Reading the interface between a minibinder and a cytidylate kinase-like protein

The target is a cytidylate kinase-like family protein from Bacillota: MKLVITMSRRYGTGASIIAQQLSERIGIPVYDKVNVEQELYKNIYESEVEVIRELAEKPCIILGRCASEILKDRKNVFNIYVCADKEDRIKRIMEKDSITYEEAKEKVERTDEERALYYHEHTGKAWGDVNNYHMILNTSDLGVENCADILMRYFEKMEYI

The starting binder has 63 residues: GQTLEELIVDTLLMTLEVAHGDKALIKKSVLTVFKVTNDKSLTEEQRYQKLQAYFDELEAMGQ

Predicted complex (target, then binder):
Amino acid sequence: MKLVITMSRRYGTGASIIAQQLSERIGIPVYDKVNVEQELYKNIYESEVEVIRELAEKPCIILGRCASEILKDRKNVFNIYVCADKEDRIKRIMEKDSITYEEAKEKVERTDEERALYYHEHTGKAWGDVNNYHMILNTSDLGVENCADILMRYFEKMEYI
Amino acid sequence: GQTLEELIVDTLLMTLEVAHGDKALIKKSVLTVFKVTNDKSLTEEQRYQKLQAYFDELEAMGQ
């Protein structure tokens, strides 16, 4: 099966850890977004759409970049949205970046707002709307390892892998 | 020193400068950035060195 997984996520959820575990267990690459200024990104967007469509010709995991919308015409694409309680996300970023609570809170809020604006600007849809995705996972109660296990068991049951 | 993220930005900016609207070159640079930065067989230093070599090729095109 040519499984392509897209993963949109709120900042600080541990989605990248889930993606890494899936990548290791399935044996497929992860393509994470690159952080660039909004103005530069506008100048490369059309090329990035073409790149994402090209990368998706082979099994992979794509984080962010409106990949779910870009690939909506493809059959073997599974679209995931990862969330978590805001306080848990702030704490994760505090630890990851060794910064204060207030700095982490600002970074979480700003990054989520930027992602929501980016998504809406390029798709016309609300980021995180339940109807945009096949599965929504909250890592606060489930934990990142259990999220990866749930996904693996589902993909095995469906014979996607 | 310069971070990998700063080099990514510089590479995309250099691409736009030398491409003069050549969409194929812009796509090549975006693809190169995606593949190099996500290549799990490479260390962070190896990713930096590969992307730096690509940047140097772009810079030569603009001369």

The site combines a target strand (Val30 to Asp32), a loop (Lys33 to Glu37) and a helical surface where hydrophobic Leu40, Ile44, Val51 and Leu55 lie among glutamates. The binder's first helix meets target Val34, Leu40 and Asn43, while its second runs along the helical surface to the strand.

All structures and binding effects here are computed, not measured. Each variant is made from, and compared with, the best design so far, called the incumbent.

Does F34Y compromise binding relative to the starting design? No, it is a large predicted improvement. In the binder's second helix, Phe34 rests against target Tyr31, Glu48, Val51 and Leu55. Tyrosine keeps these contacts, reaches target Lys33 and hydrogen-bonds to Glu48, while binder Val33 gains contact with target Val34. A ring tipped with a hydroxyl seems well suited to a hydrophobic patch containing a carboxylate. This variant becomes the incumbent.

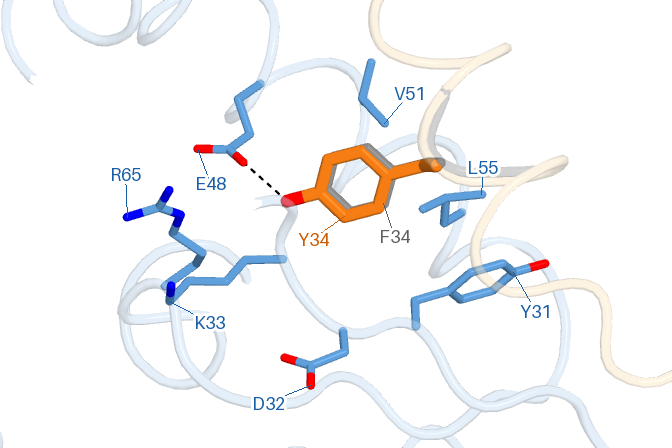
F34Y near target Tyr31, Glu48, Val51 and Leu55, with the old side chain gray, the new one orange and target residues blue. Throughout, dashed lines are the polar contacts of just the one model drawn; a bond that most other predictions lack is treated as absent in the text.

Is V9L+K27R a help, a hindrance, or neither? A predicted hindrance. Binder position 9, in the first helix, only grazes the target with either side chain. In the second helix, Arg27 forms a salt bridge with target Glu50, whereas Lys27 pairs with Glu54. Changing partners may be costly, though the two replacements are not separated here.

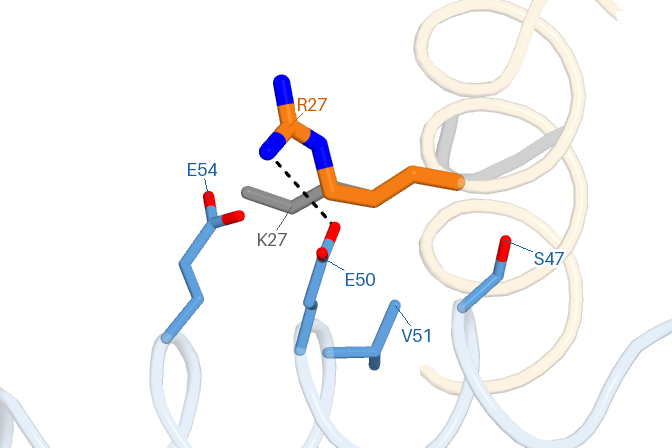
K27R beside target Glu50 and Glu54.

How does V9W+I26S affect complex formation? It is predicted to be strongly disfavored. Binder Trp9 reaches target Glu37 and Leu40, and binder Leu16 gains target Ile44, but Ser26 in the second helix scarcely meets target Ser47, on which isoleucine rests. Lost hydrophobic bulk or an awkward tryptophan could outweigh the added contacts.

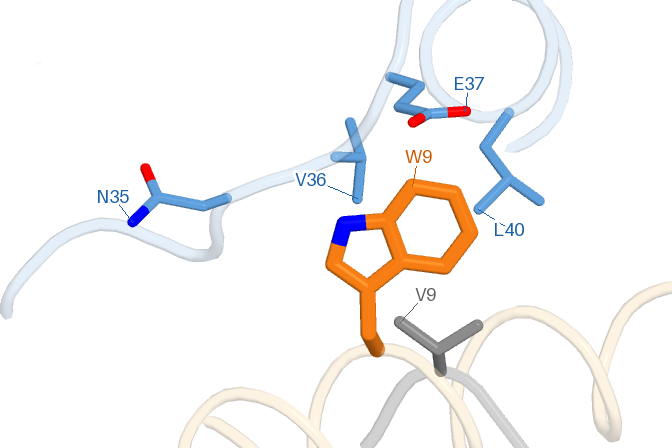
V9W beside target Val36, Glu37 and Leu40.

Which label fits K23Y+L31I: beneficial, detrimental or neutral? Detrimental, by a wide predicted margin. In the incumbent's second helix, Lys23 brushes target Ser47, and Leu31 lies against target Val51 and Leu55. The variant cannot be placed reliably on the target, so contacts cannot explain the result.

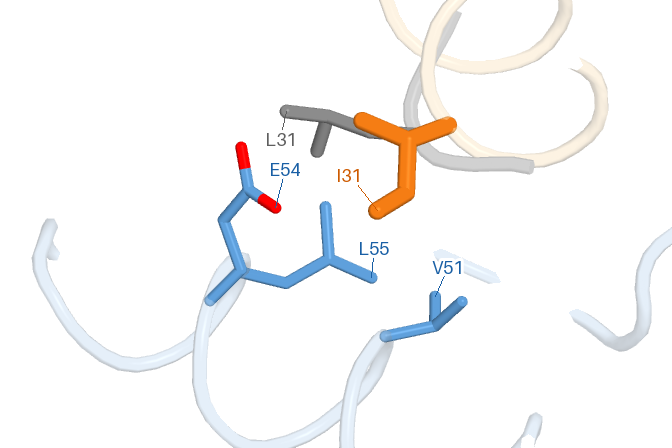
L31I beside target Val51, Glu54 and Leu55.

What would you expect from K27S+V33W? Expect much weaker binding. Binder Ser27 hydrogen-bonds to target Ser47 and Glu50 but gives up the salt bridge to Glu54. Binder Trp33 extends beyond target Val34 to Tyr41 and Ile44, while its neighbor Tyr34 loses target Tyr31. The missing charge may matter, as may the bulky ring's effect on that neighbor.

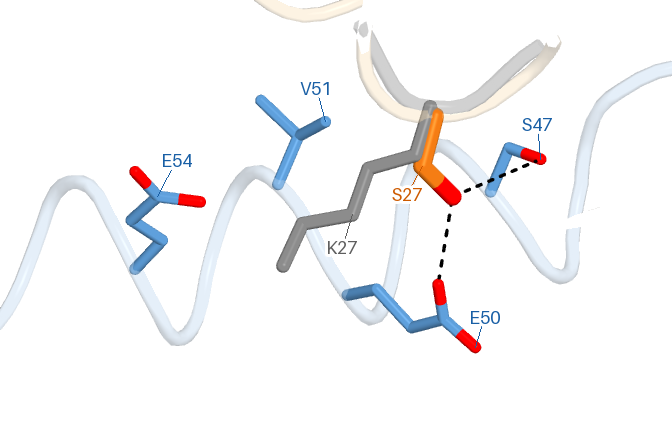
K27S beside target Ser47, Glu50 and Glu54.

Does L13R+L31M compromise binding relative to the incumbent? No, predicted binding improves. In the binder's first helix, Leu13 hardly reaches target Leu40, whereas arginine lies against it and forms a salt bridge with Glu37. Binder Met31 retains leucine's contacts with target Val51 and Leu55 and adds Glu54. Either the charge pair or the longer, flexible hydrophobic side chain could help, and both replacements are carried forward.

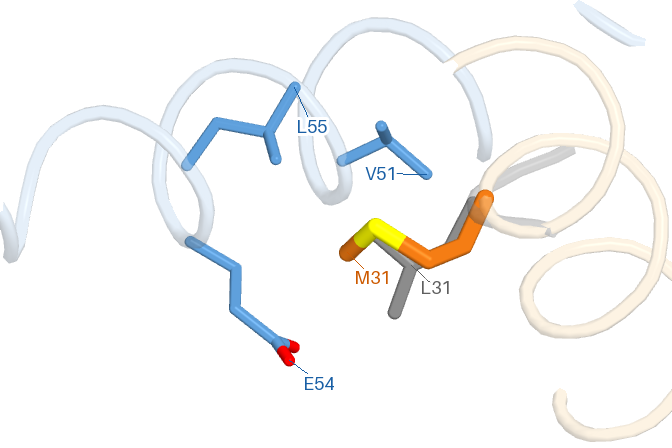
L31M beside target Val51, Glu54 and Leu55.

What is your verdict on Y34Q: help, hindrance or neither? A hindrance to modelled binding. Binder Gln34 keeps target Tyr31 and Leu55 and hydrogen-bonds to Arg65 and the Asp32 backbone. It loses target Val34, Glu48 and Val51, however, and the new polar contacts apparently do not make up for tyrosine's fit.

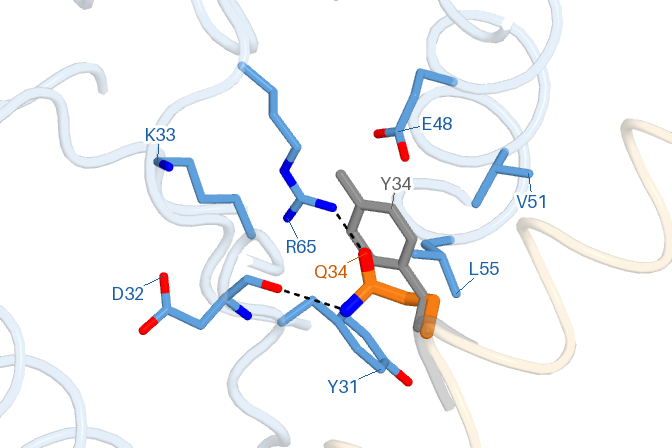
Y34Q among target Tyr31, Asp32, Glu48 and Arg65.

What does M31Q+Y34A do to complex formation? It is predicted to be heavily disfavored. No dependable bound arrangement emerges. In the incumbent, both binder positions cover target Val51 and Leu55, so making one polar and trimming the other to a methyl group plausibly leaves that patch poorly matched.

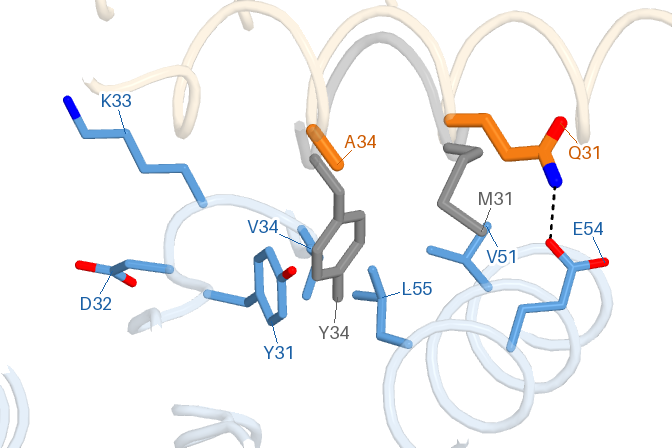
M31Q+Y34A near target Tyr31, Val51 and Leu55.

Would you call R13M+N38V beneficial, detrimental or neutral? Strongly detrimental, the prediction says. Methionine cannot reproduce binder Arg13's salt bridge to target Glu37. Valine lacks the amide of Asn38, a second-helix residue that touches target Val30 and Tyr31 and hydrogen-bonds to the Asp32 backbone. With no trustworthy structure for the variant, the cause stays open.

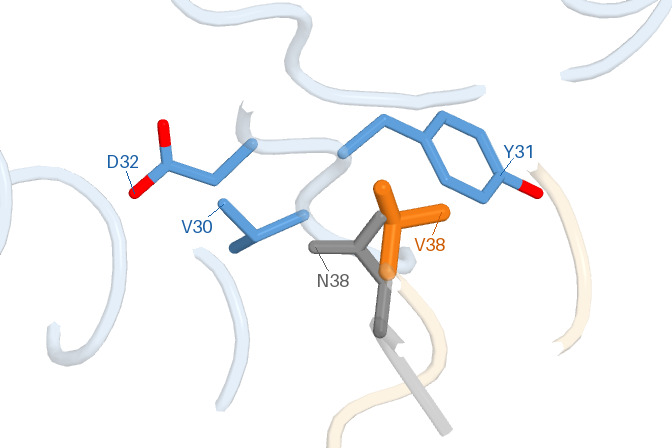
N38V beside target Val30, Tyr31 and Asp32.

What should happen if the binder receives I26L+Y34F? Expect weaker binding. Binder Leu26 keeps target Ser47 and adds Ile44, but binder Val30 loses its own contact with that isoleucine. Binder Phe34 gains target Lys33 while losing Tyr31, Val34 and the hydrogen bond to Glu48. Since this reverses the favorable F34Y replacement, the missing hydroxyl is a likely contributor.

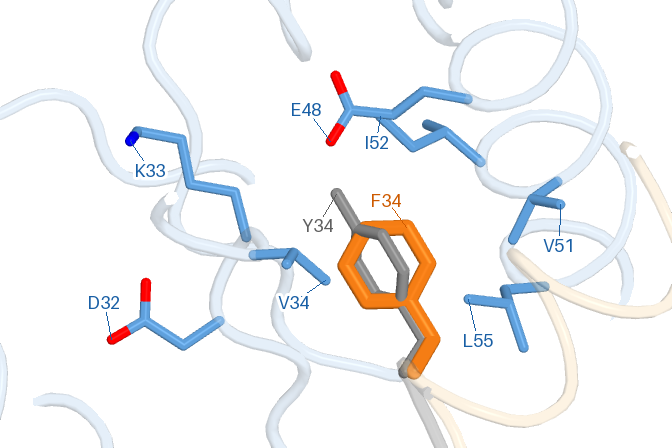
Y34F among target Lys33, Glu48, Val51 and Leu55.

Does L16Y+N38H compromise binding? Yes, predicted binding weakens. In the first helix, binder Leu16 touches target Asn43 and Ile44, but tyrosine keeps only Asn43. Binder His38 preserves asparagine's contacts, including the backbone hydrogen bond, and adds packing against target Asp32, while binder Lys35 settles against target Leu55. The lost hydrophobic contact is one possible cause, though histidine may share the blame.

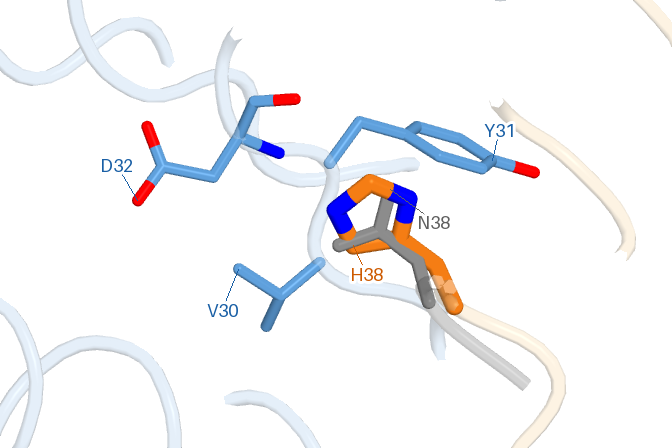
N38H beside target Val30, Tyr31 and Asp32.

Is E5Q+K35L a help, a hindrance, or neither? A predicted help. Binder Glu5, in the first helix, has no steady partner, whereas glutamine hydrogen-bonds to the backbone of target Asn35. In the second helix, Lys35 skims target Leu55, and leucine lightly touches both that residue and Tyr31. The new bond, or one less negative charge near an acidic site, may contribute. Both replacements join the incumbent.

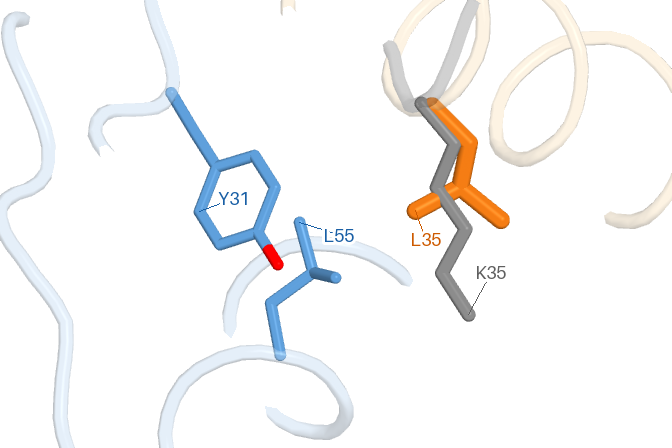
K35L beside target Tyr31 and Leu55.

How does complex formation respond to T32V+Y34I? It is predicted to be about unchanged. Binder position 32, in the second helix, has no lasting target contact either way. Binder Ile34 keeps only target Tyr31 and Val34, losing the Glu48 hydrogen bond, while binder Leu35 closes on target Tyr31. The contacts do not explain why so much can be given up, and the incumbent stays.

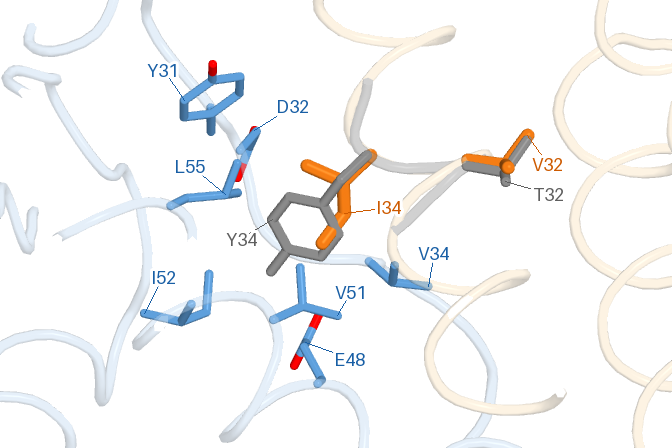
T32V+Y34I with target Tyr31, Val34 and Glu48.

Which label suits V9L+K23H: beneficial, detrimental or neutral? Neutral, as computed. Binder Leu9 makes firmer contact with target Val36. Binder His23 trades lysine's salt bridge to target Glu46 for packing and a hydrogen bond with Glu50, and binder Ile26 loses target Ser47. Gains and losses may cancel, and neither replacement is kept.

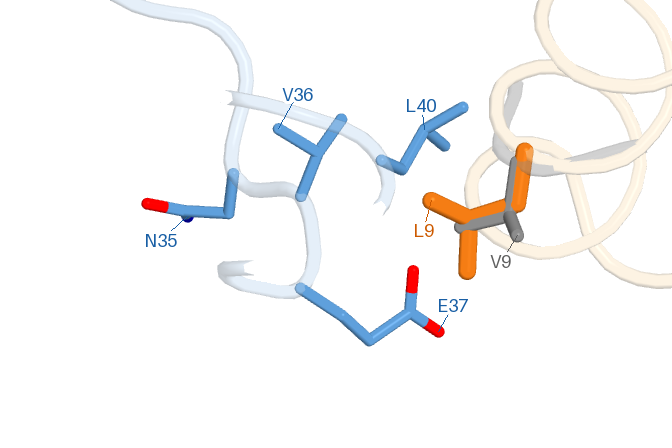
V9L beside target Val36 and Leu40.

What would you expect from V30K? Expect far weaker binding. Binder Val30, in the second helix, sits against target Ile44, Glu48 and Val51, and the lysine variant finds no reliable placement. Despite the nearby glutamate, a long, charged side chain probably fits badly between these hydrophobic neighbors.

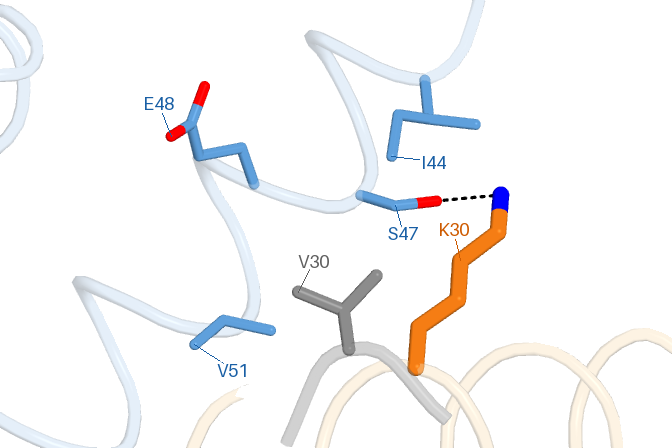
V30K among target Ile44, Glu48 and Val51.

Does R13I+V30I compromise binding relative to the incumbent? Yes, it is predicted to. Binder Ile13 keeps target Leu40 but cannot pair with Glu37, and binder Ile30 adds target Ser47 to valine's contacts. Elsewhere, binder Ile8, Leu16 and Lys40 gain target Val34, Ile44 and Ser23, respectively, while binder Tyr34 loses target Val34. The lost salt bridge, or a shift caused by extra bulk, could be responsible.

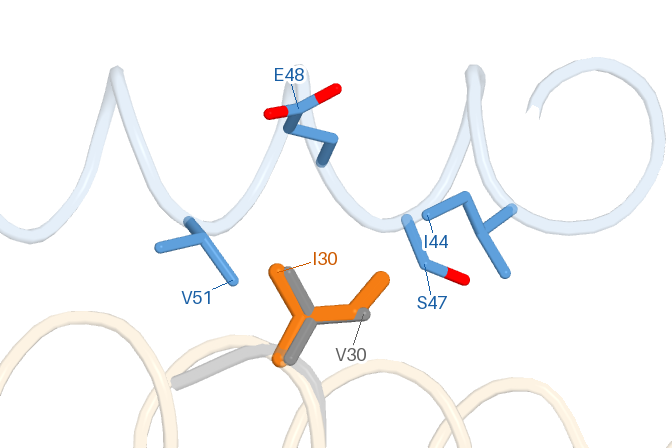
V30I among target Ile44, Ser47, Glu48 and Val51.

What is your verdict on Y34F+V36T? A hindrance to predicted binding. Binder position 36, in the second helix, has no steady target contact before or after. Binder Phe34 retains all of tyrosine's packing partners but loses the hydrogen bond to target Glu48. This again suggests that the hydroxyl helps an aromatic ring here, although threonine could have its own effect on the helix.

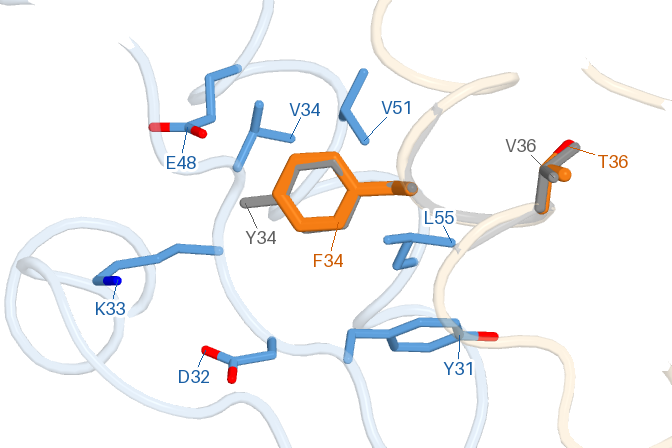
Y34F+V36T with target Tyr31, Glu48, Val51 and Leu55.

What does N38F do to complex formation? It is predicted to leave it about the same. Binder Phe38 gives up the hydrogen bond to the target Asp32 backbone but spreads across Tyr31, Asp32 and Val34, while binder Ile26 loses target Ser47. Broader packing apparently stands in for the polar contact. The incumbent keeps asparagine.

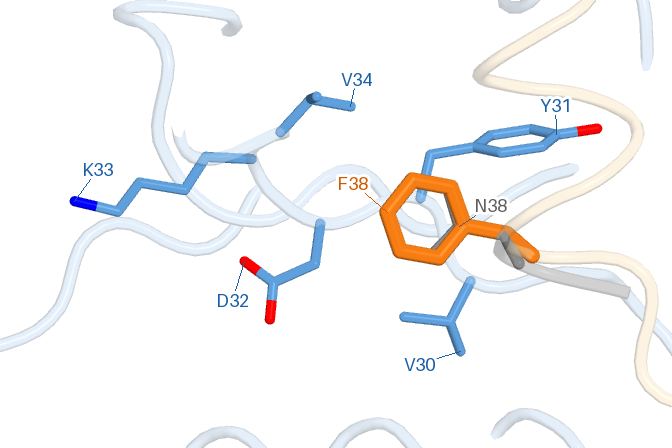
N38F beside target Tyr31, Asp32 and Val34.

Is R13L+M31Q beneficial, detrimental or neutral? Detrimental, with a large predicted loss. Binder Leu13 keeps target Leu40 without the salt bridge to Glu37. Binder Gln31 holds target Val51 but loses Glu54 and Leu55, and binder Ile26 slips off target Ser47. Losing a charge pair and hydrophobic cover together may account for the size of the drop.

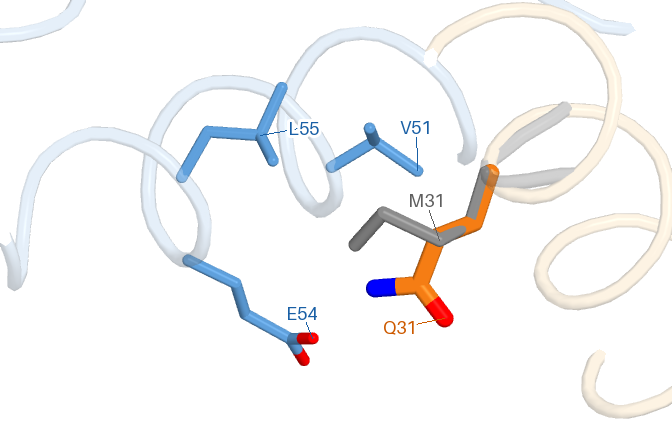
M31Q beside target Val51, Glu54 and Leu55.

The best design overall carries E5Q+L13R+L31M+F34Y+K35L, has a confidently modelled interface and is predicted to bind far better than the start: GQTLQELIVDTLRMTLEVAHGDKALIKKSVMTVYLVTNDKSLTEEQRYQKLQAYFDELEAMGQ

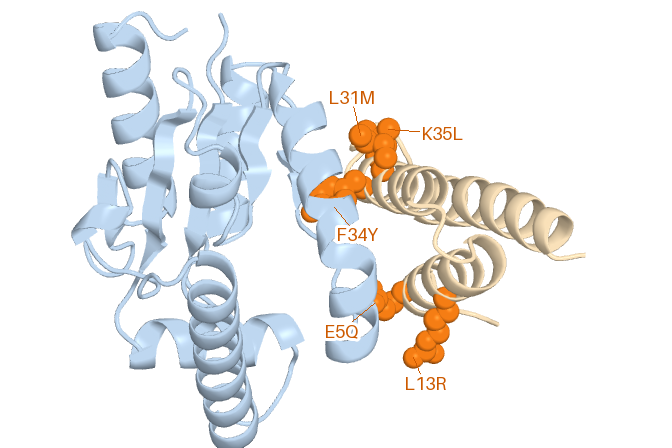
The final complex, with the target pale blue, the binder pale orange and side chains that differ from the start as orange spheres.

The predictions favor a binder whose second helix covers target Ile44, Val51 and Leu55 with compact Val30, hydrophobic Met31 and Tyr34. Tyrosine has the clearest support, combining broad packing with a hydrogen bond to target Glu48, although isoleucine matches it when accompanied by T32V. Against the target strand, binder position 38 accepts either a hydrogen-bonding asparagine or a broadly packing phenylalanine.

Around this core, the predictions favor positive side chains facing glutamates: binder Arg13 with target Glu37, and binder Lys27 with target Glu54. They also favor binder Gln5, which reaches the target loop's backbone, together with Leu35. These preferences rest on paired replacements, and binder Lys23's salt bridge appears more exchangeable.

The clearest things to avoid in the binder are lysine at position 30 and glutamine or phenylalanine at 34. Variants that make position 26 or 31 polar, or strip the charge from 13 or 27, also fare poorly in the predictions, even when they gain contacts elsewhere.